Scientist: The target is a DUF2249 domain-containing protein: MAFFPNRSTVASPVPMPAEATRATTTGALDLRALPMPEPMERALAAADALPPGGALSVLTPFMPMPLLEVLAERGLHADAELLPDHGARVCIRRPDPHGPADD

The starting minibinder is: MAELLRELRRLERAMEAVRNHLAWVARVYRRRAALRIARGEASAREARRTAREKIRENRRLNEPLMRSRERRYRETLRAIAAN

Predicted structure:
Amino acid sequence: MAFFPNRSTVASPVPMPAEATRATTTGALDLRALPMPEPMERALAAADALPPGGALSVLTPFMPMPLLEVLAERGLHADAELLPDHGARVCIRRPDPHGPADD
Amino acid sequence: MAELLRELRRLERAMEAVRNHLAWVARVYRRRAALRIARGEASAREARRTAREKIRENRRLNEPLMRSRERRYRETLRAIAAN
């Protein structure tokens, strides 16, 4: 969908047409500017709001081991990845108890 | 120059945020240890050892982030000094 192409900048590298970043903004909750303990509280609140089968990503300024432990206690799946320039990304998913159970 | 100074301040804040998180995590695990001792779920020695191990593990998980920020901070200082 590159409807604004043109311009001699077609030959230029391309800053960013906007398309890709909107999806990450919708899928990522950026908590890096919040003071403690807000990142923990907001991440937990957003995770509690996930519908069955839902997922979200959270950006934190640190790798938050206690958050991962609380998420697991609540039955949520969480994967954390260190991002050296951005802190850490925690991907949280709520299993769907009525779905294929399977998965 | 203005961009370099802005980057330096950004790196300082990012390093401070990680340090504040590490301190907060230490308080969480120490409070958890105190509760386990009060409930009779572990001896004081065992509960404190577990807390220290978890605090150390959390710090270890964050070491690459802190080292990356420290390296970029020093590089930014050198770039400022070269101007």

Colleague: Every structure and outcome here comes from prediction rather than measurement.

Scientist: Would a variant with A2E, L61K and R69Y be a stronger or a weaker candidate for binding?

Colleague: Much stronger, the predictions suggest, so it becomes the best design so far. On binder helix 2, Arg69 only grazes a target loop, whereas Tyr69 rests against target Asp85 and hydrogen-bonds to the backbone of target Pro61 and Gly87. Binder Lys61 keeps leucine's contact with target Met65 but loses Met63, and position 2 stays off the interface. The tyrosine plausibly drives the gain, though this trial doesn't isolate it.

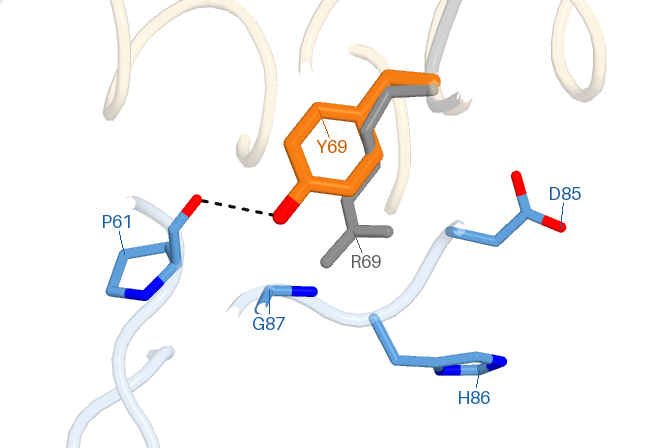
R69Y near target Pro61, Asp85 and Gly87, with the old binder laid onto the new pose, the old side chain gray, the new one orange and target residues blue. Only one of the repeated predictions is pictured each time, with dashes for its possible hydrogen bonds; the discussion ignores those that don't recur across predictions.

Scientist: Should adding W24L and R31S make it bind worse?

Colleague: Yes, it is predicted to be far worse, with no reliable placement on the target. On binder helix 1, Trp24 lies against target Phe4, Met36, Pro37 and Met40, while binder Arg31 has no lasting contact. Leucine is probably too small to cover that nonpolar patch.

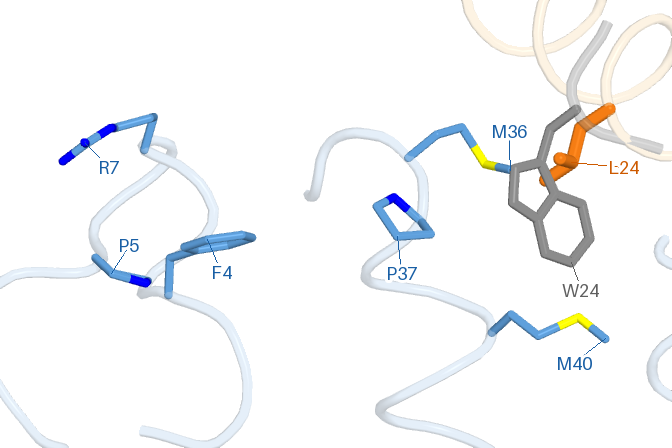
W24L near target Phe4, Met36, Pro37 and Met40.

Scientist: Were the binder to carry H21W, K61I and N62L, how would it fare against the best design so far?

Colleague: Likely far worse. Binder His21 and Asn62 both hydrogen-bond to the backbone of target Met63. Their replacements touch the target but lose those bonds, binder Ile61 loses target Met65, and the binder shifts. Leaving backbone groups unpaired may be costly.

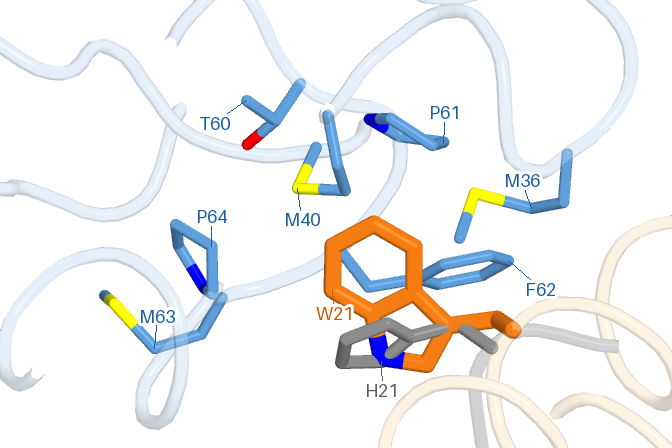
H21W near target Met40, Phe62, Met63 and Pro64.

Scientist: With V25M and N62V, does the binder become less sticky?

Colleague: Yes, much less in the prediction, which finds no dependable binding arrangement. Binder Val25 normally sits against target Pro66, where methionine may be too long, and valine at 62 cannot make asparagine's side-chain hydrogen bond. Either could be responsible.

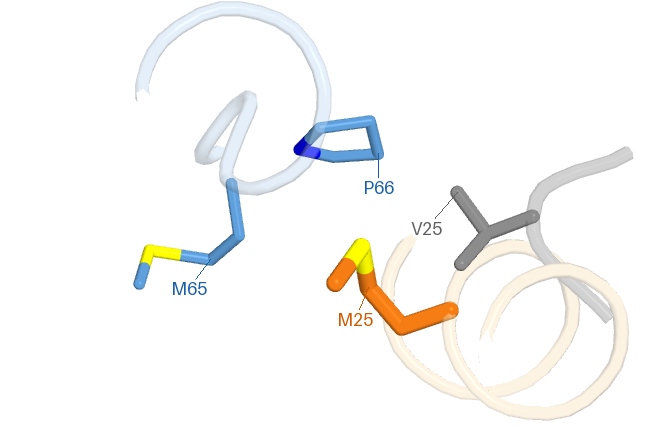
V25M near target Met65 and Pro66.

Scientist: Which better describes the variant with N20D and K61L, a stronger binder or a weaker one?

Colleague: A stronger one, as modelled, and both replacements carry forward. Binder position 20 only brushes target Met36 either way. The restored Leu61 touches target Met65, as lysine does, and binder Tyr29 and Lys54 now join it. Leucine may suit that greasy methionine better, but its share of the gain is uncertain.

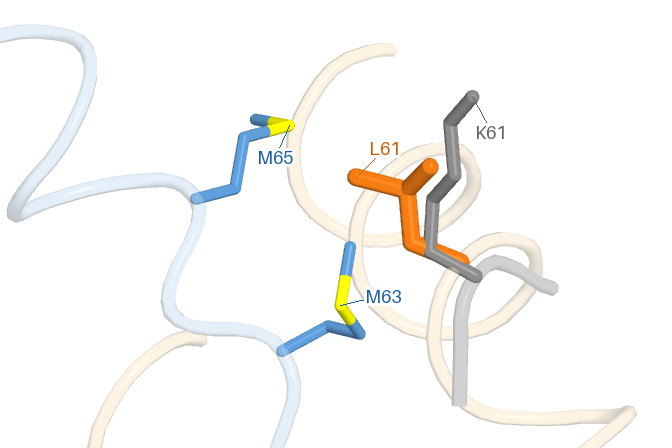
K61L near target Met63 and Met65.

Scientist: Do R31M and L61M damage the interface?

Colleague: Yes, predicted binding suffers. Binder Met31 loses arginine's contact with target Phe4, while binder Met61 still reaches target Met65. Binder His21 also loses its backbone bond, and Trp24 its contact with target Pro37, so the cost may be spread out.

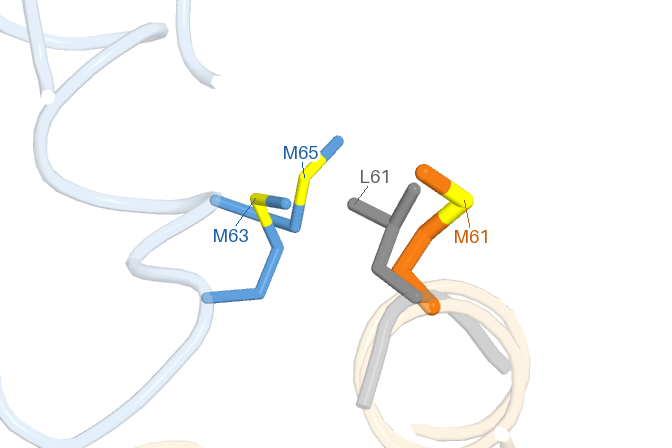
L61M near target Met63 and Met65.

Scientist: Would L65A make a stronger or a weaker candidate?

Colleague: Far weaker, by prediction. Leu65, on binder helix 2, nestles against target Leu82 and Gly87, which alanine fails to reach. Binder His21 again loses its backbone bond, suggesting that the leucine helps seat the wider interface.

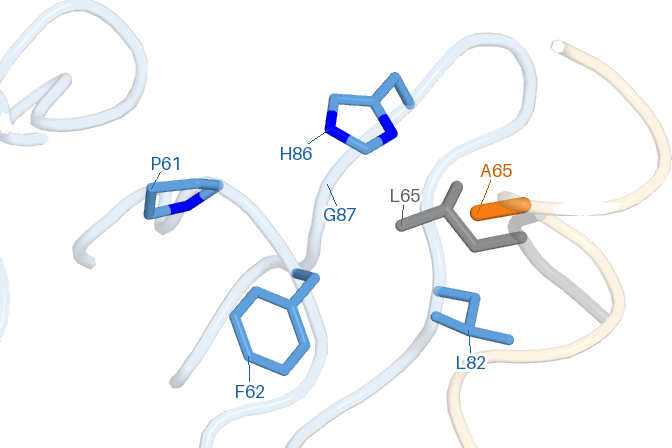
L65A near target Leu82 and Gly87.

Scientist: In deciding what to keep, should we expect H21G to bind worse?

Colleague: No, it is expected to bind better, and it becomes the best design so far. Binder His21 touches target Met40, Phe62 and Pro64 and bonds to the Met63 backbone. Glycine gives up nearly all of that, but binder Val18, Trp24 and Val25 now meet target Phe62. Although glycine usually destabilizes helices, removing the side chain seems to let helix 1 settle around that ring.

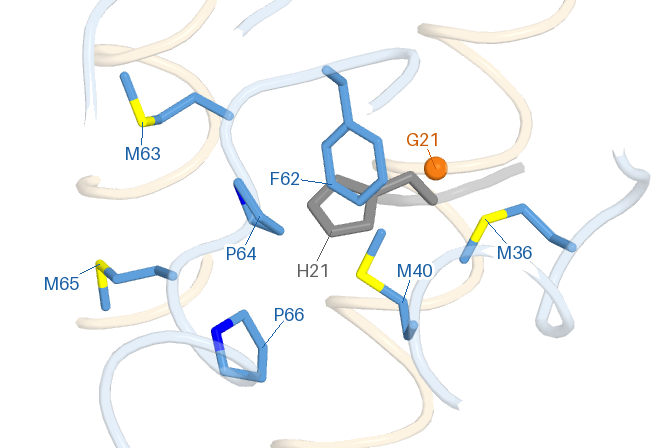
H21G near target Met40, Phe62, Met63 and Pro64.

Scientist: Were it to carry R31K and N58D, how would it fare?

Colleague: Likely on par, so neither is kept. Binder Lys31 still touches target Phe4. On binder helix 2, Asp58 preserves asparagine's contact with target Met65 and the bond to its backbone, presumably because both offer an oxygen to accept it.

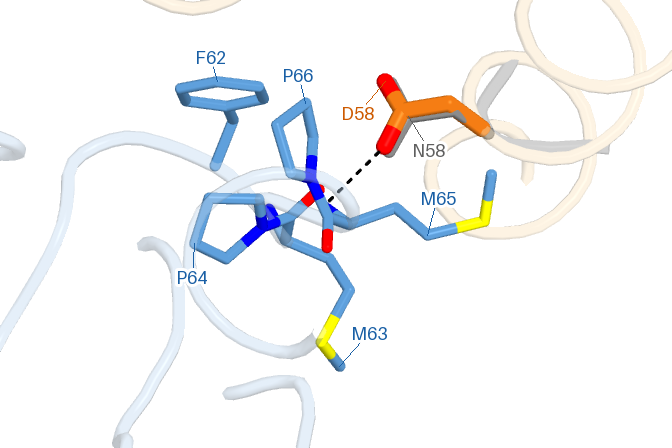
N58D near target Pro64, Met65 and Pro66.

Scientist: Does G21Y make the binder less sticky?

Colleague: Yes, far less, as computed. Binder Tyr21 reaches target Met36, Met40, Phe62, Pro64 and Pro66, but binder Val18 and Trp24 lose their hold on that phenylalanine. The ring appears to act as a wedge, gaining contacts at its neighbors' expense.

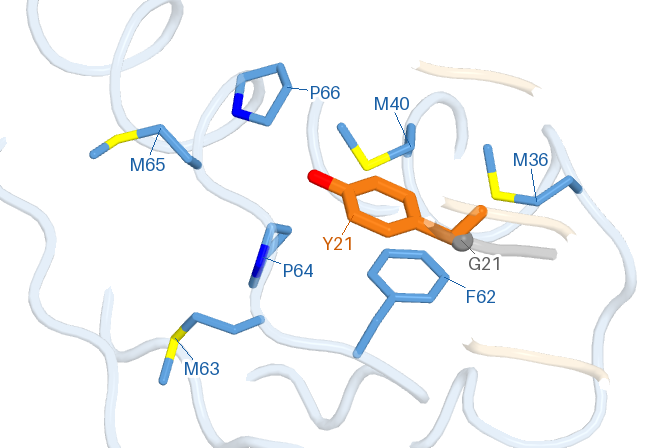
G21Y near target Met36, Met40, Phe62 and Pro66.

Scientist: Is the L22F variant better described as stronger or weaker?

Colleague: Neither; predicted binding is equivalent, and leucine stays. On binder helix 1, Leu22 skims target Phe62, while phenylalanine makes fuller contact. That ring already has nonpolar partners, so another may add little.

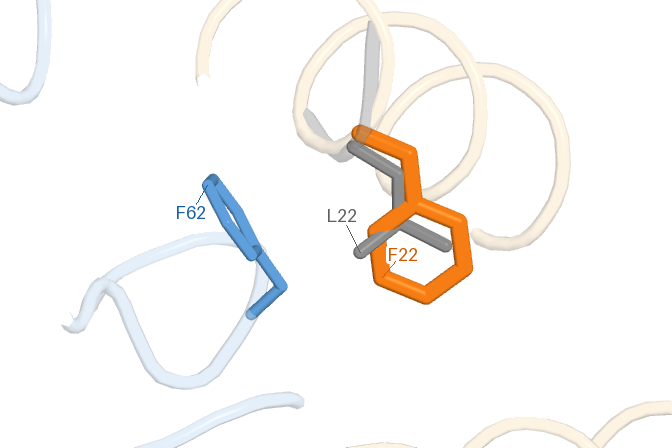
L22F near target Phe62.

Scientist: Can you tell whether E57F and S68L harm the interface?

Colleague: Yes, binding is expected to suffer. On binder helix 2, Glu57 lies along target Met65, which phenylalanine hardly reaches. Binder Leu68 trades serine's hydrogen bond to target Asp85 for contact with target Pro84 and Asp85, probably a poor exchange beside a charge. Binder Asn58 also loses its backbone bond.

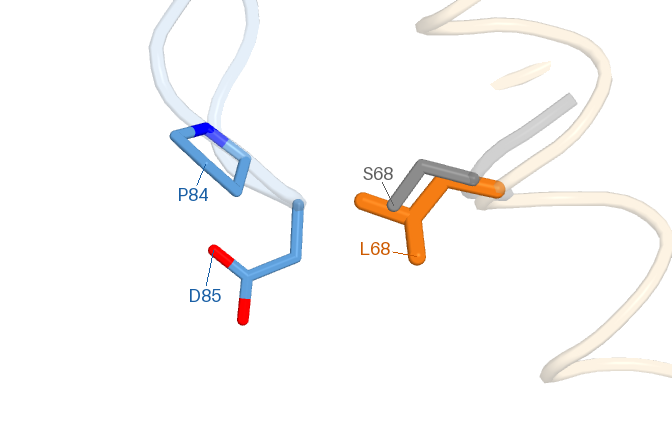
S68L near target Pro84 and Asp85.

Scientist: Would V25L, Y29E and Y69K give a stronger or a weaker candidate?

Colleague: Much weaker, it seems from the prediction. On binder helix 1, Tyr29 touches target Met65 and Pro66 and hydrogen-bonds to target Glu69. Glutamate loses all this and sets like charges together. Binder Lys69 bonds to the backbone of target Asp85 instead of Gly87, while binder Leu25 keeps valine's partners. Repulsion and the lost rings may all contribute.

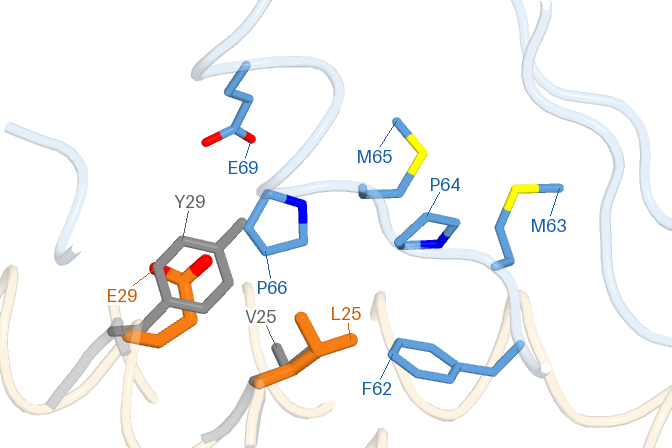
V25L and Y29E near target Phe62, Met65, Pro66 and Glu69.

Scientist: Should the variant with W24L and V28W bind worse than the best design so far?

Colleague: Yes, far worse, as modelled. Of tryptophan's broad patch, binder Leu24 retains only target Met36. A helical turn away, binder Trp28 keeps target Pro66 and gains Val70, but loses valine's contacts with target Phe3 and Phe4. Moving the large ring along the helix apparently doesn't compensate.

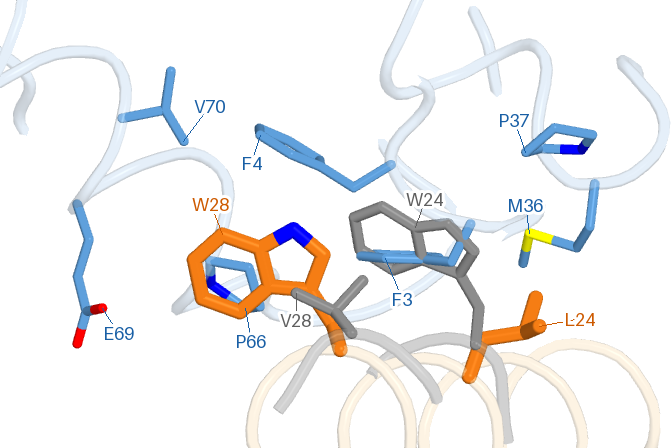
W24L and V28W near target Phe3, Phe4, Met36, Pro66 and Val70.

Scientist: How would the binder fare with L35E?

Colleague: Likely about the same, and it isn't kept. Leu35, on binder helix 1, only grazes target Pro5, and glutamate makes no stable contact, so there seems little to lose.

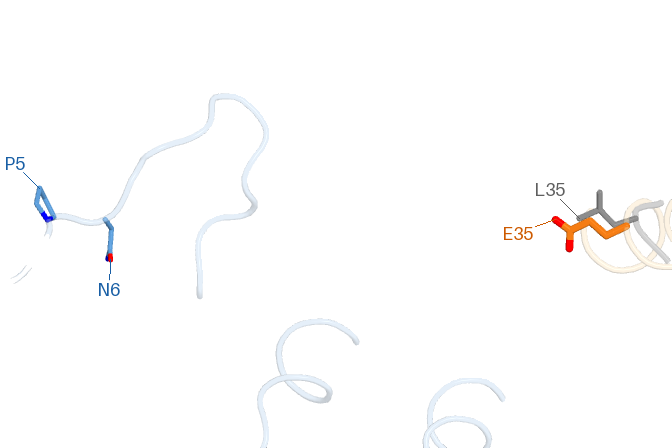
L35E near target Pro5 and Asn6.

Scientist: With V18W, G21M and N58M, does it become less sticky?

Colleague: Yes, predicted binding falls sharply. Binder Trp18 loses valine's contact with target Phe62, and binder Met21 meets that ring while Trp24 leaves it. Binder Met58 still touches target Met65 but lacks asparagine's bond to its backbone. Crowding and the missing bond are both plausible causes.

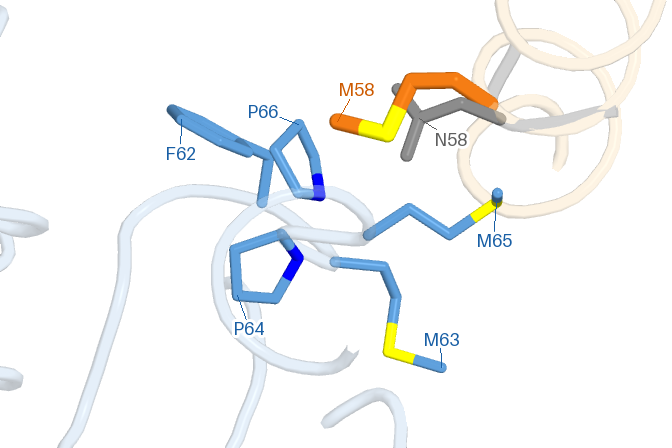
N58M near target Phe62, Met63 and Met65.

Scientist: Which describes the variant with G21Y, K54R and L65N, stronger or weaker?

Colleague: Far weaker, by prediction. Binder Arg54 keeps lysine's salt bridge to target Glu69 but loses target Met65. Binder Asn65 still touches target Leu82, and both it and binder Tyr21 add bonds to the target backbone. Yet binder Val18 and Trp24 lose target Phe62, as with G21Y alone, so the tyrosine could be enough to explain the drop.

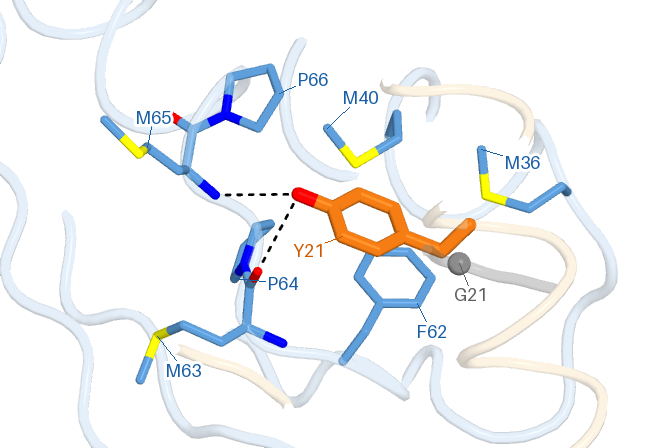
G21Y near target Phe62, Met63 and Met65.

Scientist: Which design ranks best overall?

Colleague: The one with A2E, N20D, H21G and R69Y, with Leu61 as at the start. It is predicted to bind far better than the starting design: MEELLRELRRLERAMEAVRDGLAWVARVYRRRAALRIARGEASAREARRTAREKIRENRRLNEPLMRSYERRYRETLRAIAAN

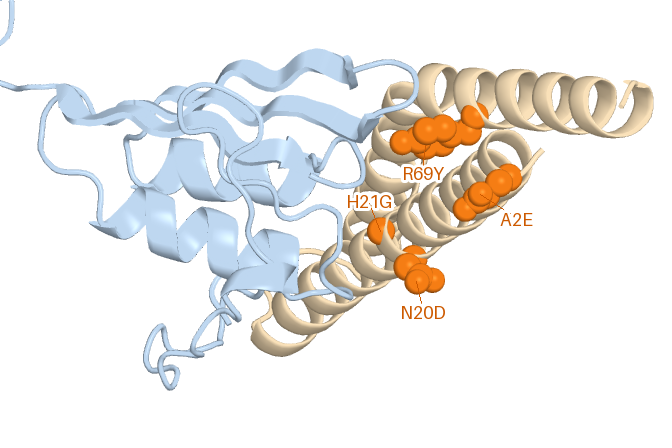
The whole final complex, with the target pale blue, the binder pale orange and side chains that differ from the start as orange spheres.

Scientist: What does this target want from a binder?

Colleague: On binder helix 1, the predictions favor a close nonpolar fit: a broad tryptophan at 24 across target Met36, Pro37 and Met40, valines at 18, 25 and 28 along target Phe62 and Pro66, and glycine at 21 to leave room. Binder Tyr29, Arg32 and Lys54 supply a hydrogen bond and positive charges for target Glu69.

On helix 2, they favor small polar side chains at 58 and 62 for the backbone of target Met65 and Met63, and leucines at 61 and 65 against target Met65 and Leu82. Binder Ser68, Tyr69 and Arg72 provide polar partners for the target loop from Asp85 to Gly87.

They most clearly disfavor bulk at binder position 21 and trimming Leu65 to alanine. Combined replacements also argue against shrinking binder Trp24, placing an acid beside target Glu69, or trading the hydrogen bonds at binder positions 58, 62 and 68 for nonpolar contact.